Mutational analysis of a minibinder against a mimivirus KilA-N domain

The starting design was an 81-residue, four-helix minibinder that lay against its target mainly through helices 2, 3 and 4. The target was the KilA-N domain of putative KilA-N domain-containing protein L33 from Acanthamoeba polyphaga mimivirus. All structures and binding effects were computed, not measured, and may be mistaken.

Target sequence: RYTKCQYCDIYIIIDNENGYINITSLCSIISKKIGKEKTFKQWKKNKTSKEQVEEMAKLEKISEKKLFIDICSGPKKMQGKYIHPGLVTLVVHWISPEFAAKVSLWIEEW

Starting design: REEEALEIMLKYYEPLREALDNGDSIAVLRITREARQEWRRRGFSPKEESIFNLALNFALLEGENGKEKLKEFYFKIIKEV

Folding the sequences together gives this model.
């Protein structure tokens, strides 16, 4: 079972059982907002990201592959790659200063 | 219950902001993990831990005013659709 959270017009999908977040969906939505393609695959290829994944696995005492879960079945809206919440901060802040600027504008509208 | 979640978010906001400003991604990982462990000890579910983590992240993206607006981020994110 999944939870959809809404922040402004950004919808975030969370797996209720483990708290992993659909990063495929999140990156897609943010890419539209900033007008640039920023995908999880791009983030994962960075050297610094590989080091961050290794460290997260060490801290959690699990294998690196368990930091990610691919959901390929069920409702298409819920499909995608889900990641451990500890990595979400790094992915979101990697996407850009442009995303940070847009978040600030949305807060002021409220 | 909501106050307990906010208390922990406020506790970790400044250390996490410092780590991000310094580019210390290892510290970011450790600080967020400590926050999640505190939420877990308070009896929050994994879903709730991720929601609180998201609220903290968006507050950090706000910059100078993020800490003051953390409660607003919390309410906006915990609203289920």
């Amino acid at each position: 079972r999944y939870t959809k959270c809404q922040y402004c017009d950004i919808y975030i999908i969370i797996d209720n059982e483990n708290g992993y977040i659909n990063i495929t969906s999140l990156c897609s939505i943010i890419s539209k907002k900033i007008g640039k393609e920023k995908t999880f695959k791009q983030w994962k290829k960075n050297k610094t990201s590989k080091e961050q994944v290794e460290e997260m696995a060490k801290l959690e005492k699990i294998s690196e592959k368990k930091l990610f879960i691919d959901i390929c079945s069920g409702p298409k809206k819920m499909q995608g790659k889900y990641i451990h919440p500890g990595l979400v901060t790094l992915v979101v802040h990697w996407i850009s200063p442009e995303f940070a600027a847009k978040v600030s504008l949305w807060i002021e509208e409220w | 219950r909501e106050e307990e979640a906010l208390e922990i978010m406020l506790k970790y906001y400044e250390p996490l902001r410092e780590a991000l400003d310094n580019g210390d991604s290892i510290a970011v990982l450790r600080i967020t993990r400590e926050a999640r462990q505190e939420w877990r000890r308070r009896g929050f579910s994994p879903k709730e831990e991720s929601i609180f983590n998201l609220a903290l992240n968006f507050a950090l993206l706000e910059g100078e005013n993020g800490k003051e607006k953390l409660k607003e981020f919390y309410f906006k994110i915990i609203k289920e659709v």

Binder helix 2 formed salt bridges with target Glu55 and Glu60. Helix 3 crossed a largely hydrophobic surface including target Ile12, Ile14, Val92 and Phe99, and helix 4 covered target Tyr7. Below, mutated residues always belong to the binder and their contact partners to the target.

Step 1 introduced R1S, E14D, K47V and E80S. Lys47 had touched target Thr3 and Asn16, Glu80 had touched Thr3, and the others had no stable partner. Predicted association was favored over the start, and this variant became the working design. Val47 met Thr3 and Ile14, while Ser80 hydrogen-bonded to the Gln6 backbone. Either the nonpolar contact or the new bond may have helped.

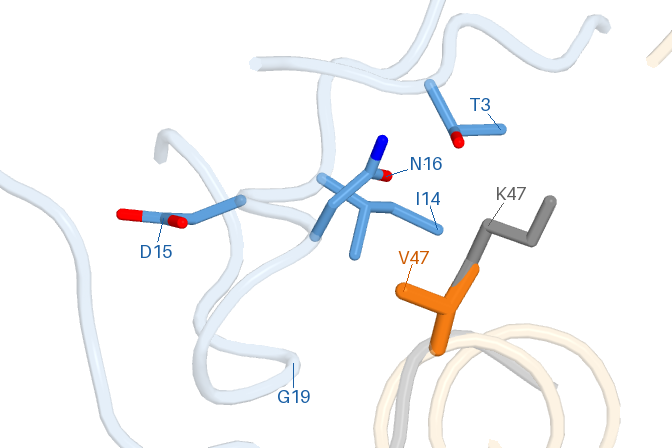
K47V near target Thr3, Ile14 and Asn16, with the old side chain gray, the new one orange and target residues blue. Each close-up shows one of several predicted models, with close polar atoms joined by dashes; the text goes by what most predictions agree on, which may be fewer bonds.

Step 2 combined R36N, S50T and K76T. Arg36 had paired with target Glu60, Ser50 had bonded to the Gly19 backbone, and Lys76 had touched Trp110. As modelled, the set made little difference to binding and was not kept. Asn36 lost contact, but both threonines preserved the earlier interactions, suggesting that this salt bridge was dispensable.

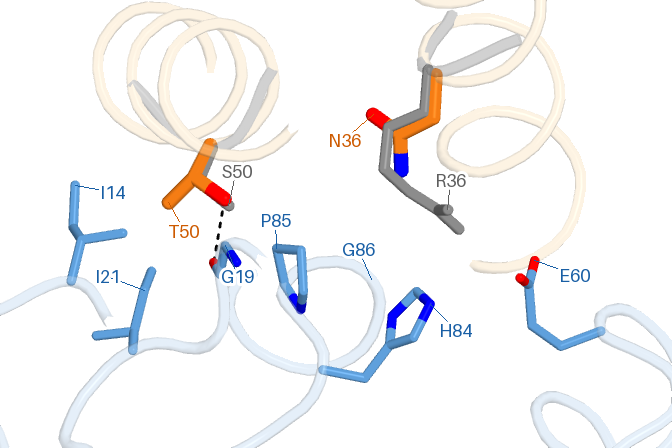
S50T and R36N near target Gly19, Glu60 and Pro85.

Step 3 tested S25L and L61Q. Ser25 had hydrogen-bonded to target Gln52, and Leu61 had rested against Val92, His93, Ser96 and Phe99. The predicted interaction was essentially unaffected, and the working design stood. Leu25 gave up the bond but reached His93, while Gln61 bonded to Ser96, so the changes may have offset each other.

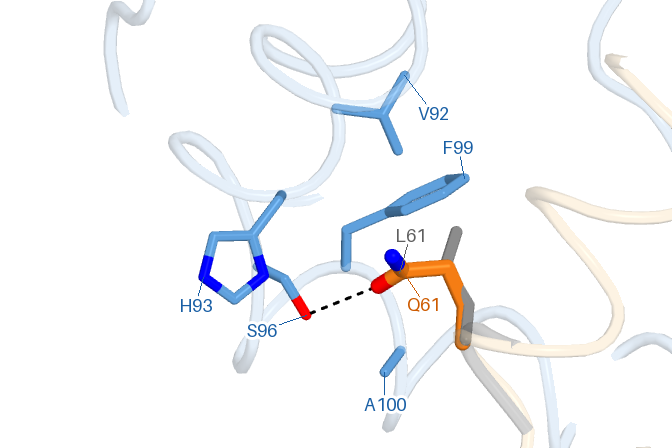
L61Q near target Val92, His93 and Ser96.

Step 4 made R33W, R36Q, F73M and V81S. Both arginines had paired with target Glu60, Phe73 had touched Tyr7 and Ile107, and Val81 had touched Thr3 and Cys5. The variant did essentially nothing to computed binding and was set aside. Trp33 lay against Leu59 and Glu60, and Met73 retained Ile107, but both salt bridges disappeared. The contacts did not explain this tolerance.

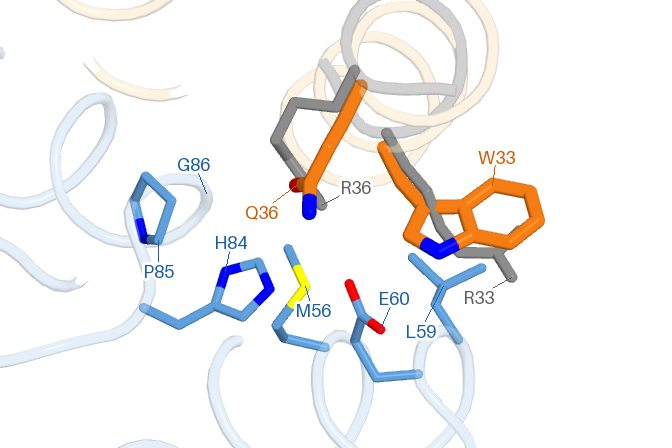
R33W and R36Q near target Leu59, Glu60 and His84.

Step 5 paired L61W with F73I. Leu61 had sat among target Val92, His93, Ser96 and Phe99, and Phe73 had spanned Tyr7 and Ile107. Predicted affinity increased, and both mutations were carried forward. Trp61 contacted Val92, Phe99 and Ala100, Ile73 kept Tyr7, and binder Glu62 gained a hydrogen bond to that tyrosine. Repacking around either site could have been responsible.

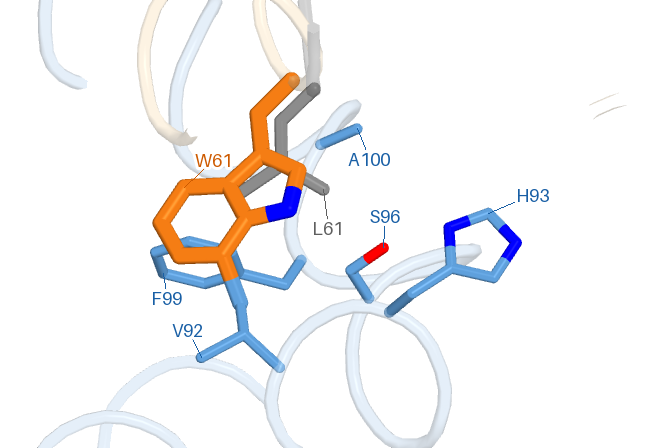
L61W near target Val92, Phe99 and Ala100.

Step 6 introduced N57P, W61L and I77F. Asn57 had hydrogen-bonded to target Thr89, Trp61 had covered the Phe99 patch, and Ile77 had touched Cys5 and Tyr7. The computed effect was strongly unfavorable for binding, and the set was rejected. Pro57 lost the bond, Leu61 shifted toward Val103 and Ser104, and Phe77 added Gln6 and Ile12. Proline, lacking a backbone NH, plausibly distorted helix 3.

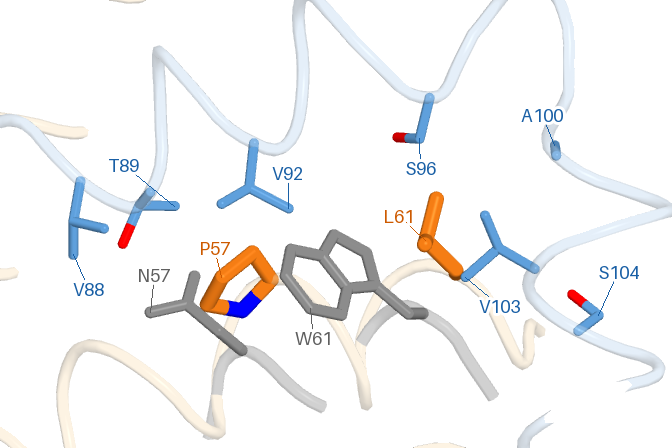
W61L and N57P near target Thr89, Val92 and Val103.

Step 7 combined T32L, W61L and S80E. Thr32 had grazed target Gly86 and Thr89, Trp61 had lain on Phe99, and Ser80 had bonded to the Gln6 backbone. Predicted association was disfavored relative to the working design, which was retained. Leu32 pressed on Gly86 and Thr89, Leu61 added His93, and Glu80 bonded to the Gln6 side chain instead. Crowding at position 32 or loss of the backbone bond may have mattered.

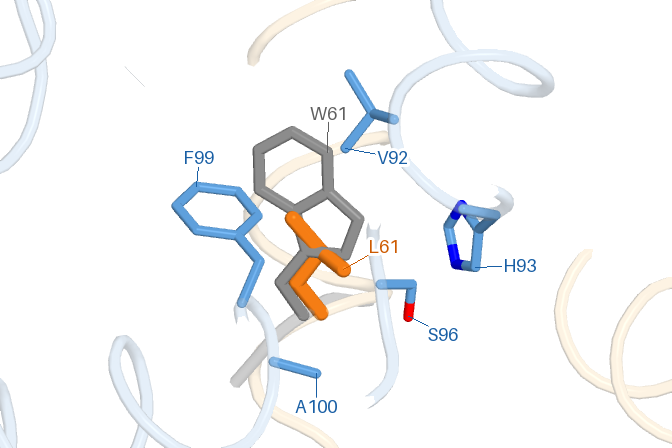
W61L near target Val92, His93 and Ala100.

Step 8 tested V47L and W61L. Val47 had touched target Thr3, Ile14 and Asn16, and Trp61 had touched Val92, Phe99 and Ala100. In the model, the pair was neither a gain nor a loss, and it was not adopted. Leu47 kept the same partners, and Leu61 exchanged Ala100 for His93 and Ser96. Tryptophan therefore seemed unnecessary, which pointed to the accompanying mutations in steps 6 and 7.

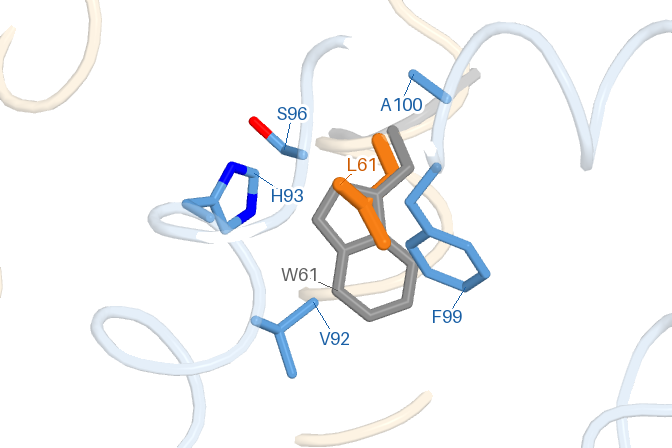
W61L near target His93, Ser96 and Phe99.

Step 9 made P46Y, L54V and W61V. Pro46 had touched target Asn18, Leu54 had bridged Ile12 and Ile21, and Trp61 had spanned Val92, Phe99 and Ala100. The predicted interaction suffered, and the variant was dropped. Tyr46 kept Asn18, but Val54 lost Ile21 and Val61 lost Val92. The valines were probably too short to cover this hydrophobic surface.

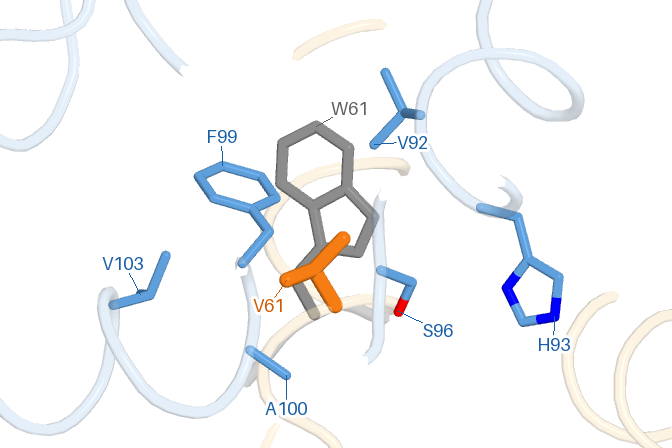
W61V near target Val92, Phe99 and Ala100.

Step 10 introduced N57A, A59G and W61L. Asn57 had bonded to target Thr89, Ala59 had no lasting partner, and Trp61 had occupied the Phe99 patch. The variant reduced computed binding and was discarded. Ala57 touched Thr89 without a hydrogen bond, and Leu61 sat as in step 8. The lost bond may have contributed, as may glycine's tendency to destabilize helices.

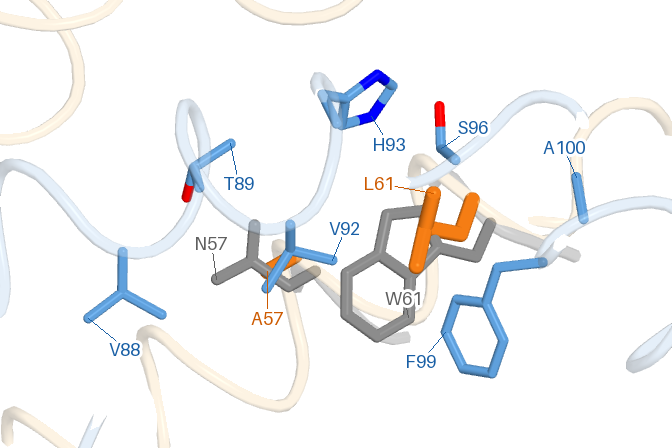
W61L and N57A near target Thr89, Val92 and Phe99.

Step 11 combined L20R, R33H and W61V. Leu20 had touched target Thr89 and His93, Arg33 had held Glu60 and the Leu59 backbone, and Trp61 had covered Phe99. Predicted affinity decreased, and nothing was kept. Arg20 retained only His93, His33 replaced the salt bridge with a hydrogen bond, and Val61 moved to Val103, Ser104 and Ile107. Helix 2 also lost contacts with target Leu90, suggesting a poorer seating.

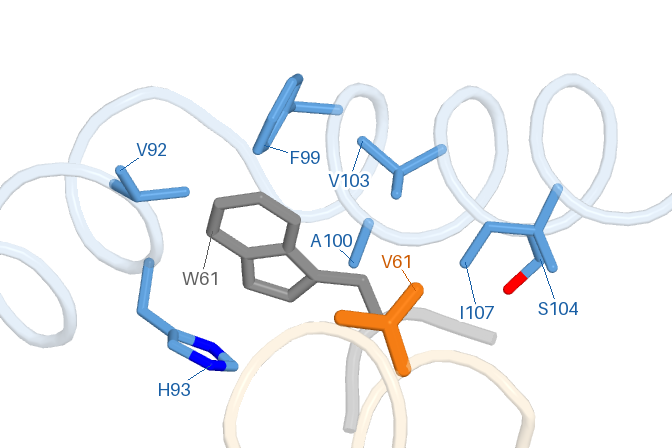
W61V near target Phe99, Val103 and Ser104.

Step 12 tested L29V, R36N, V47Q and K76L. Leu29 had touched target Gln52, Glu55 and Leu90, while the others' partners had included Glu60, Ile14 and Tyr7, respectively. The computed effect was neutral, leaving the working design unchanged. Val29 traded Leu90 for Met56, Asn36 lost the salt bridge, Gln47 bonded to Thr3, and Leu76 kept Tyr7. New contacts perhaps balanced those lost.

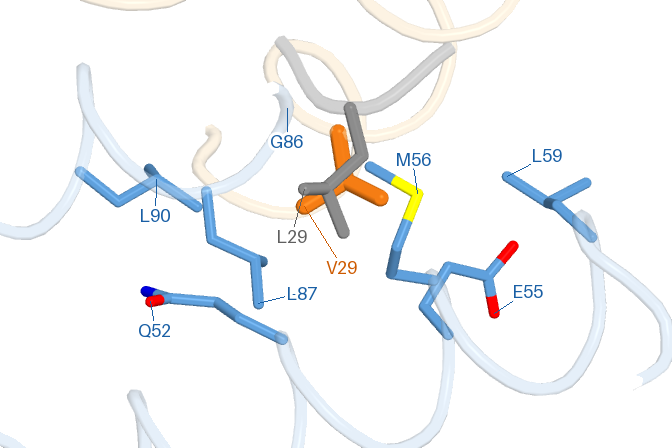
L29V near target Gln52, Met56 and Leu90.

Step 13 made E49Q, W61E and I77M. Glu49 had no stable partner, Trp61 had touched target Val92, Phe99 and Ala100, and Ile77 had touched Cys5 and Tyr7. Predicted association was slightly favored, and the variant became the working design. Glu61 kept Val92 and Phe99 while hydrogen-bonding to His93 and Ser96, and Met77 kept Tyr7. Glutamate may have suited the patch's polar rim, although its contribution was not isolated.

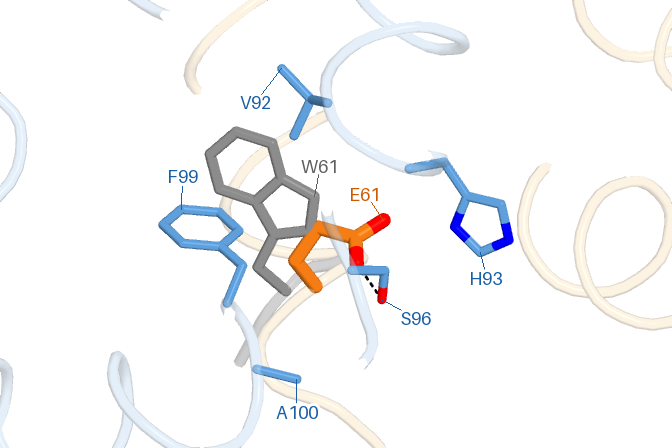
W61E near target His93, Ser96 and Phe99.

Step 14 introduced N57T, F58M and E62M. Asn57 had bonded to target Thr89, Phe58 had touched Tyr7, Ile12 and Phe99, and Glu62 had bonded to Tyr7 beside Val103 and Ile107. As modelled, the set was a slight gain for binding and was carried forward. Thr57 kept the bond and added Val92, Met58 contacted Tyr7 and Phe99, and Met62 lay on Ile107. Threonine's methyl group or the removal of charge from nonpolar surroundings may have helped.

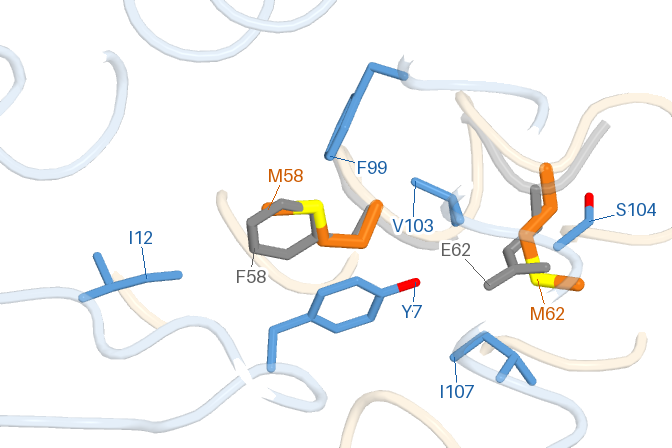
F58M and E62M near target Tyr7, Phe99 and Ile107.

Step 15 combined L20Y, R30W and M62L. Leu20 had touched target His93, Arg30 had paired with Glu55, and Met62 had touched Ile107. The predicted interaction suffered slightly, and the set was dropped. Tyr20 added Thr89 and Leu62 added Val103, but Trp30 touched only Leu59. Losing the Glu55 salt bridge possibly outweighed the extra packing.

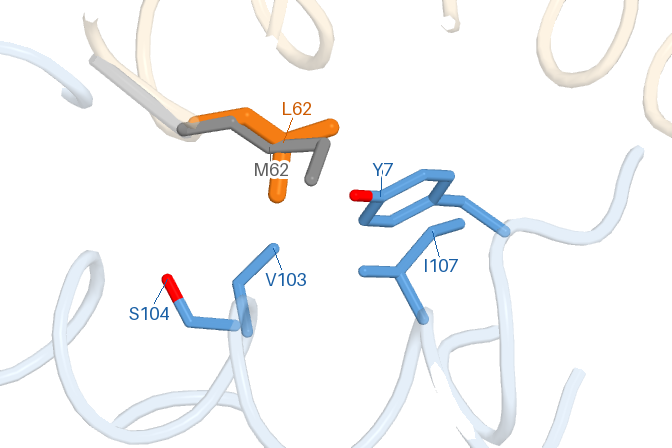
M62L near target Val103 and Ile107.

Step 16 tested T57N, M62D and M77I. Thr57 had engaged target Thr89 and Val92, Met62 had covered Ile107, and Met77 had touched Tyr7. The variant reduced predicted binding and was rejected. Asn57 lost Val92, Asp62 left Ile107 to bond with Ser104, and Ile77 added Cys5. Together with step 14, this suggested a preference for nonpolar contact at position 57, 62 or both.

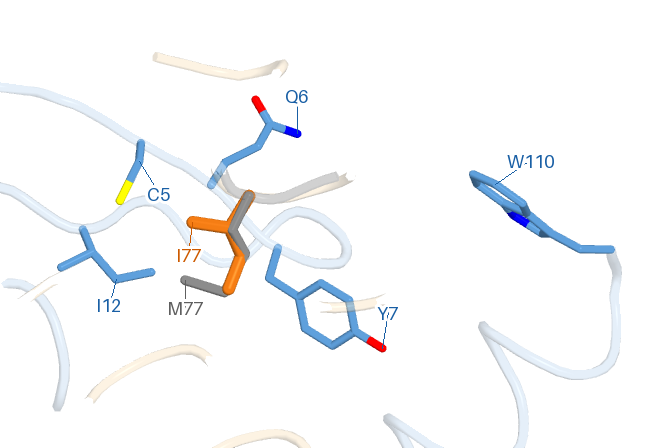
M77I near target Cys5 and Tyr7.

Step 17 made T57A, M58F and K76E. Thr57 had bonded to target Thr89, Met58 had touched Tyr7 and Phe99, and Lys76 had bonded to the Trp110 backbone. Predicted affinity was maintained, and the working design stayed. Ala57 still touched Thr89 and Val92, Phe58 added Ile12 and Val92, and Glu76 bonded to the Cys8 backbone. The hydrogen bond from position 57 thus appeared replaceable, making glycine a likelier cause in step 10.

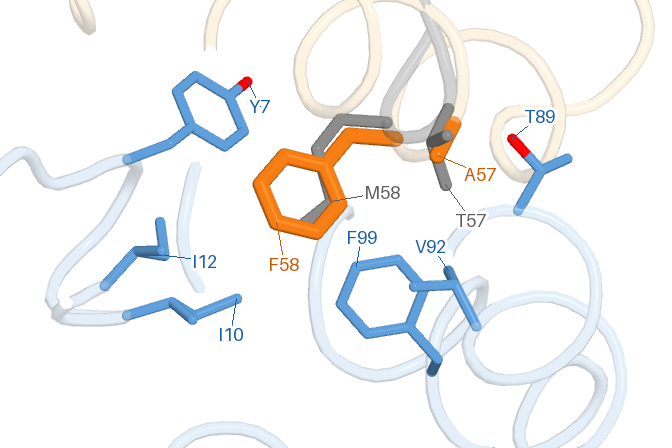
M58F and T57A near target Tyr7, Thr89 and Val92.

Step 18 introduced L20H, P46N, V47Y and S50Q. Leu20 had touched target His93, Pro46 had touched Asn18, and Val47 and Ser50 had both lain against Ile14. The computed effect was unfavorable, and the set was not kept. His20 bonded to His93 and Asn46 to the Glu17 backbone, Tyr47 lost Ile14, and Gln50 reached Pro85. Helix 2 lost several contacts, so the larger side chains may have displaced the binder.

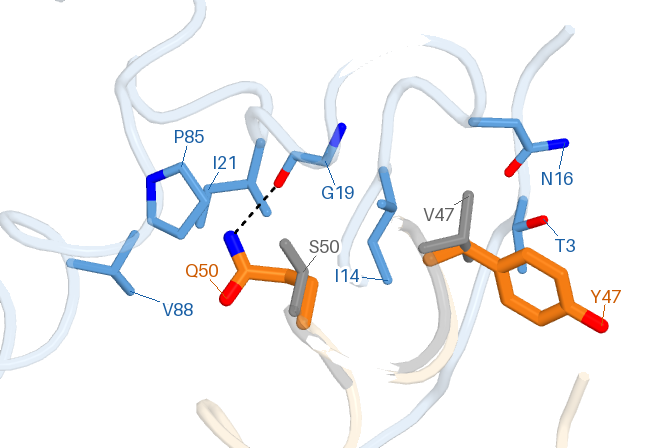
S50Q and V47Y near target Thr3, Ile14 and Pro85.

The best design was the one from step 14, carrying R1S, E14D, K47V, E49Q, N57T, F58M, L61E, E62M, F73I, I77M and E80S. Its predicted binding was far better than that of the start, and its interface was modelled with confidence.

Final design: SEEEALEIMLKYYDPLREALDNGDSIAVLRITREARQEWRRRGFSPVEQSIFNLALTMALEMGENGKEKLKEIYFKMIKSV

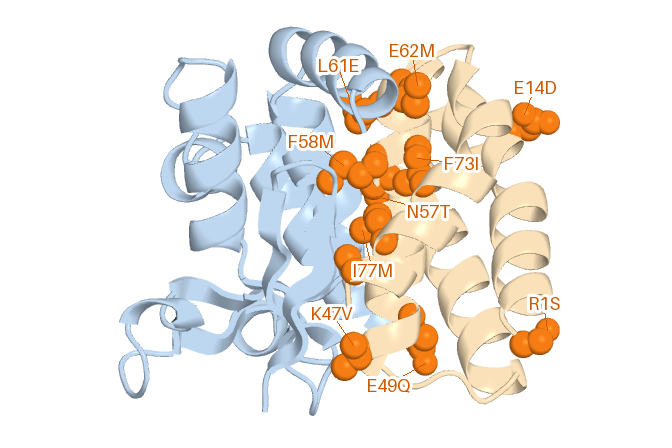
The final complex, with the target pale blue, the binder pale orange and side chains that differ from the start as orange spheres.

Because mutations came in groups, preferences at single positions remained inferences. The predictions favored a largely nonpolar face on binder helix 3, with Val47 on target Ile14, Leu54 on Ile12 and Ile21, Thr57 on Thr89 and Val92, methionine or phenylalanine at 58 on Tyr7 and Phe99, and Met62 on Ile107. Binder Ile73 and Met77 added aliphatic cover for target Tyr7. Position 61 accepted either a sizeable hydrophobic residue or a long polar one reaching target His93 or Ser96.

Around this core, the favored designs had small hydroxyl residues at binder positions 50 and 80 bonded to the target backbone, Leu20 against target His93, and Arg30 and Arg33 facing target Glu55 and Glu60, although the Glu60 pairing seemed dispensable. Positions 36 and 76 were tolerant. The predictions argued against proline or glycine in the middle of helix 3, valine at 54 or 61 and aspartate at 62, and more tentatively against replacing Leu20 or adding much bulk at 32, 47 and 50.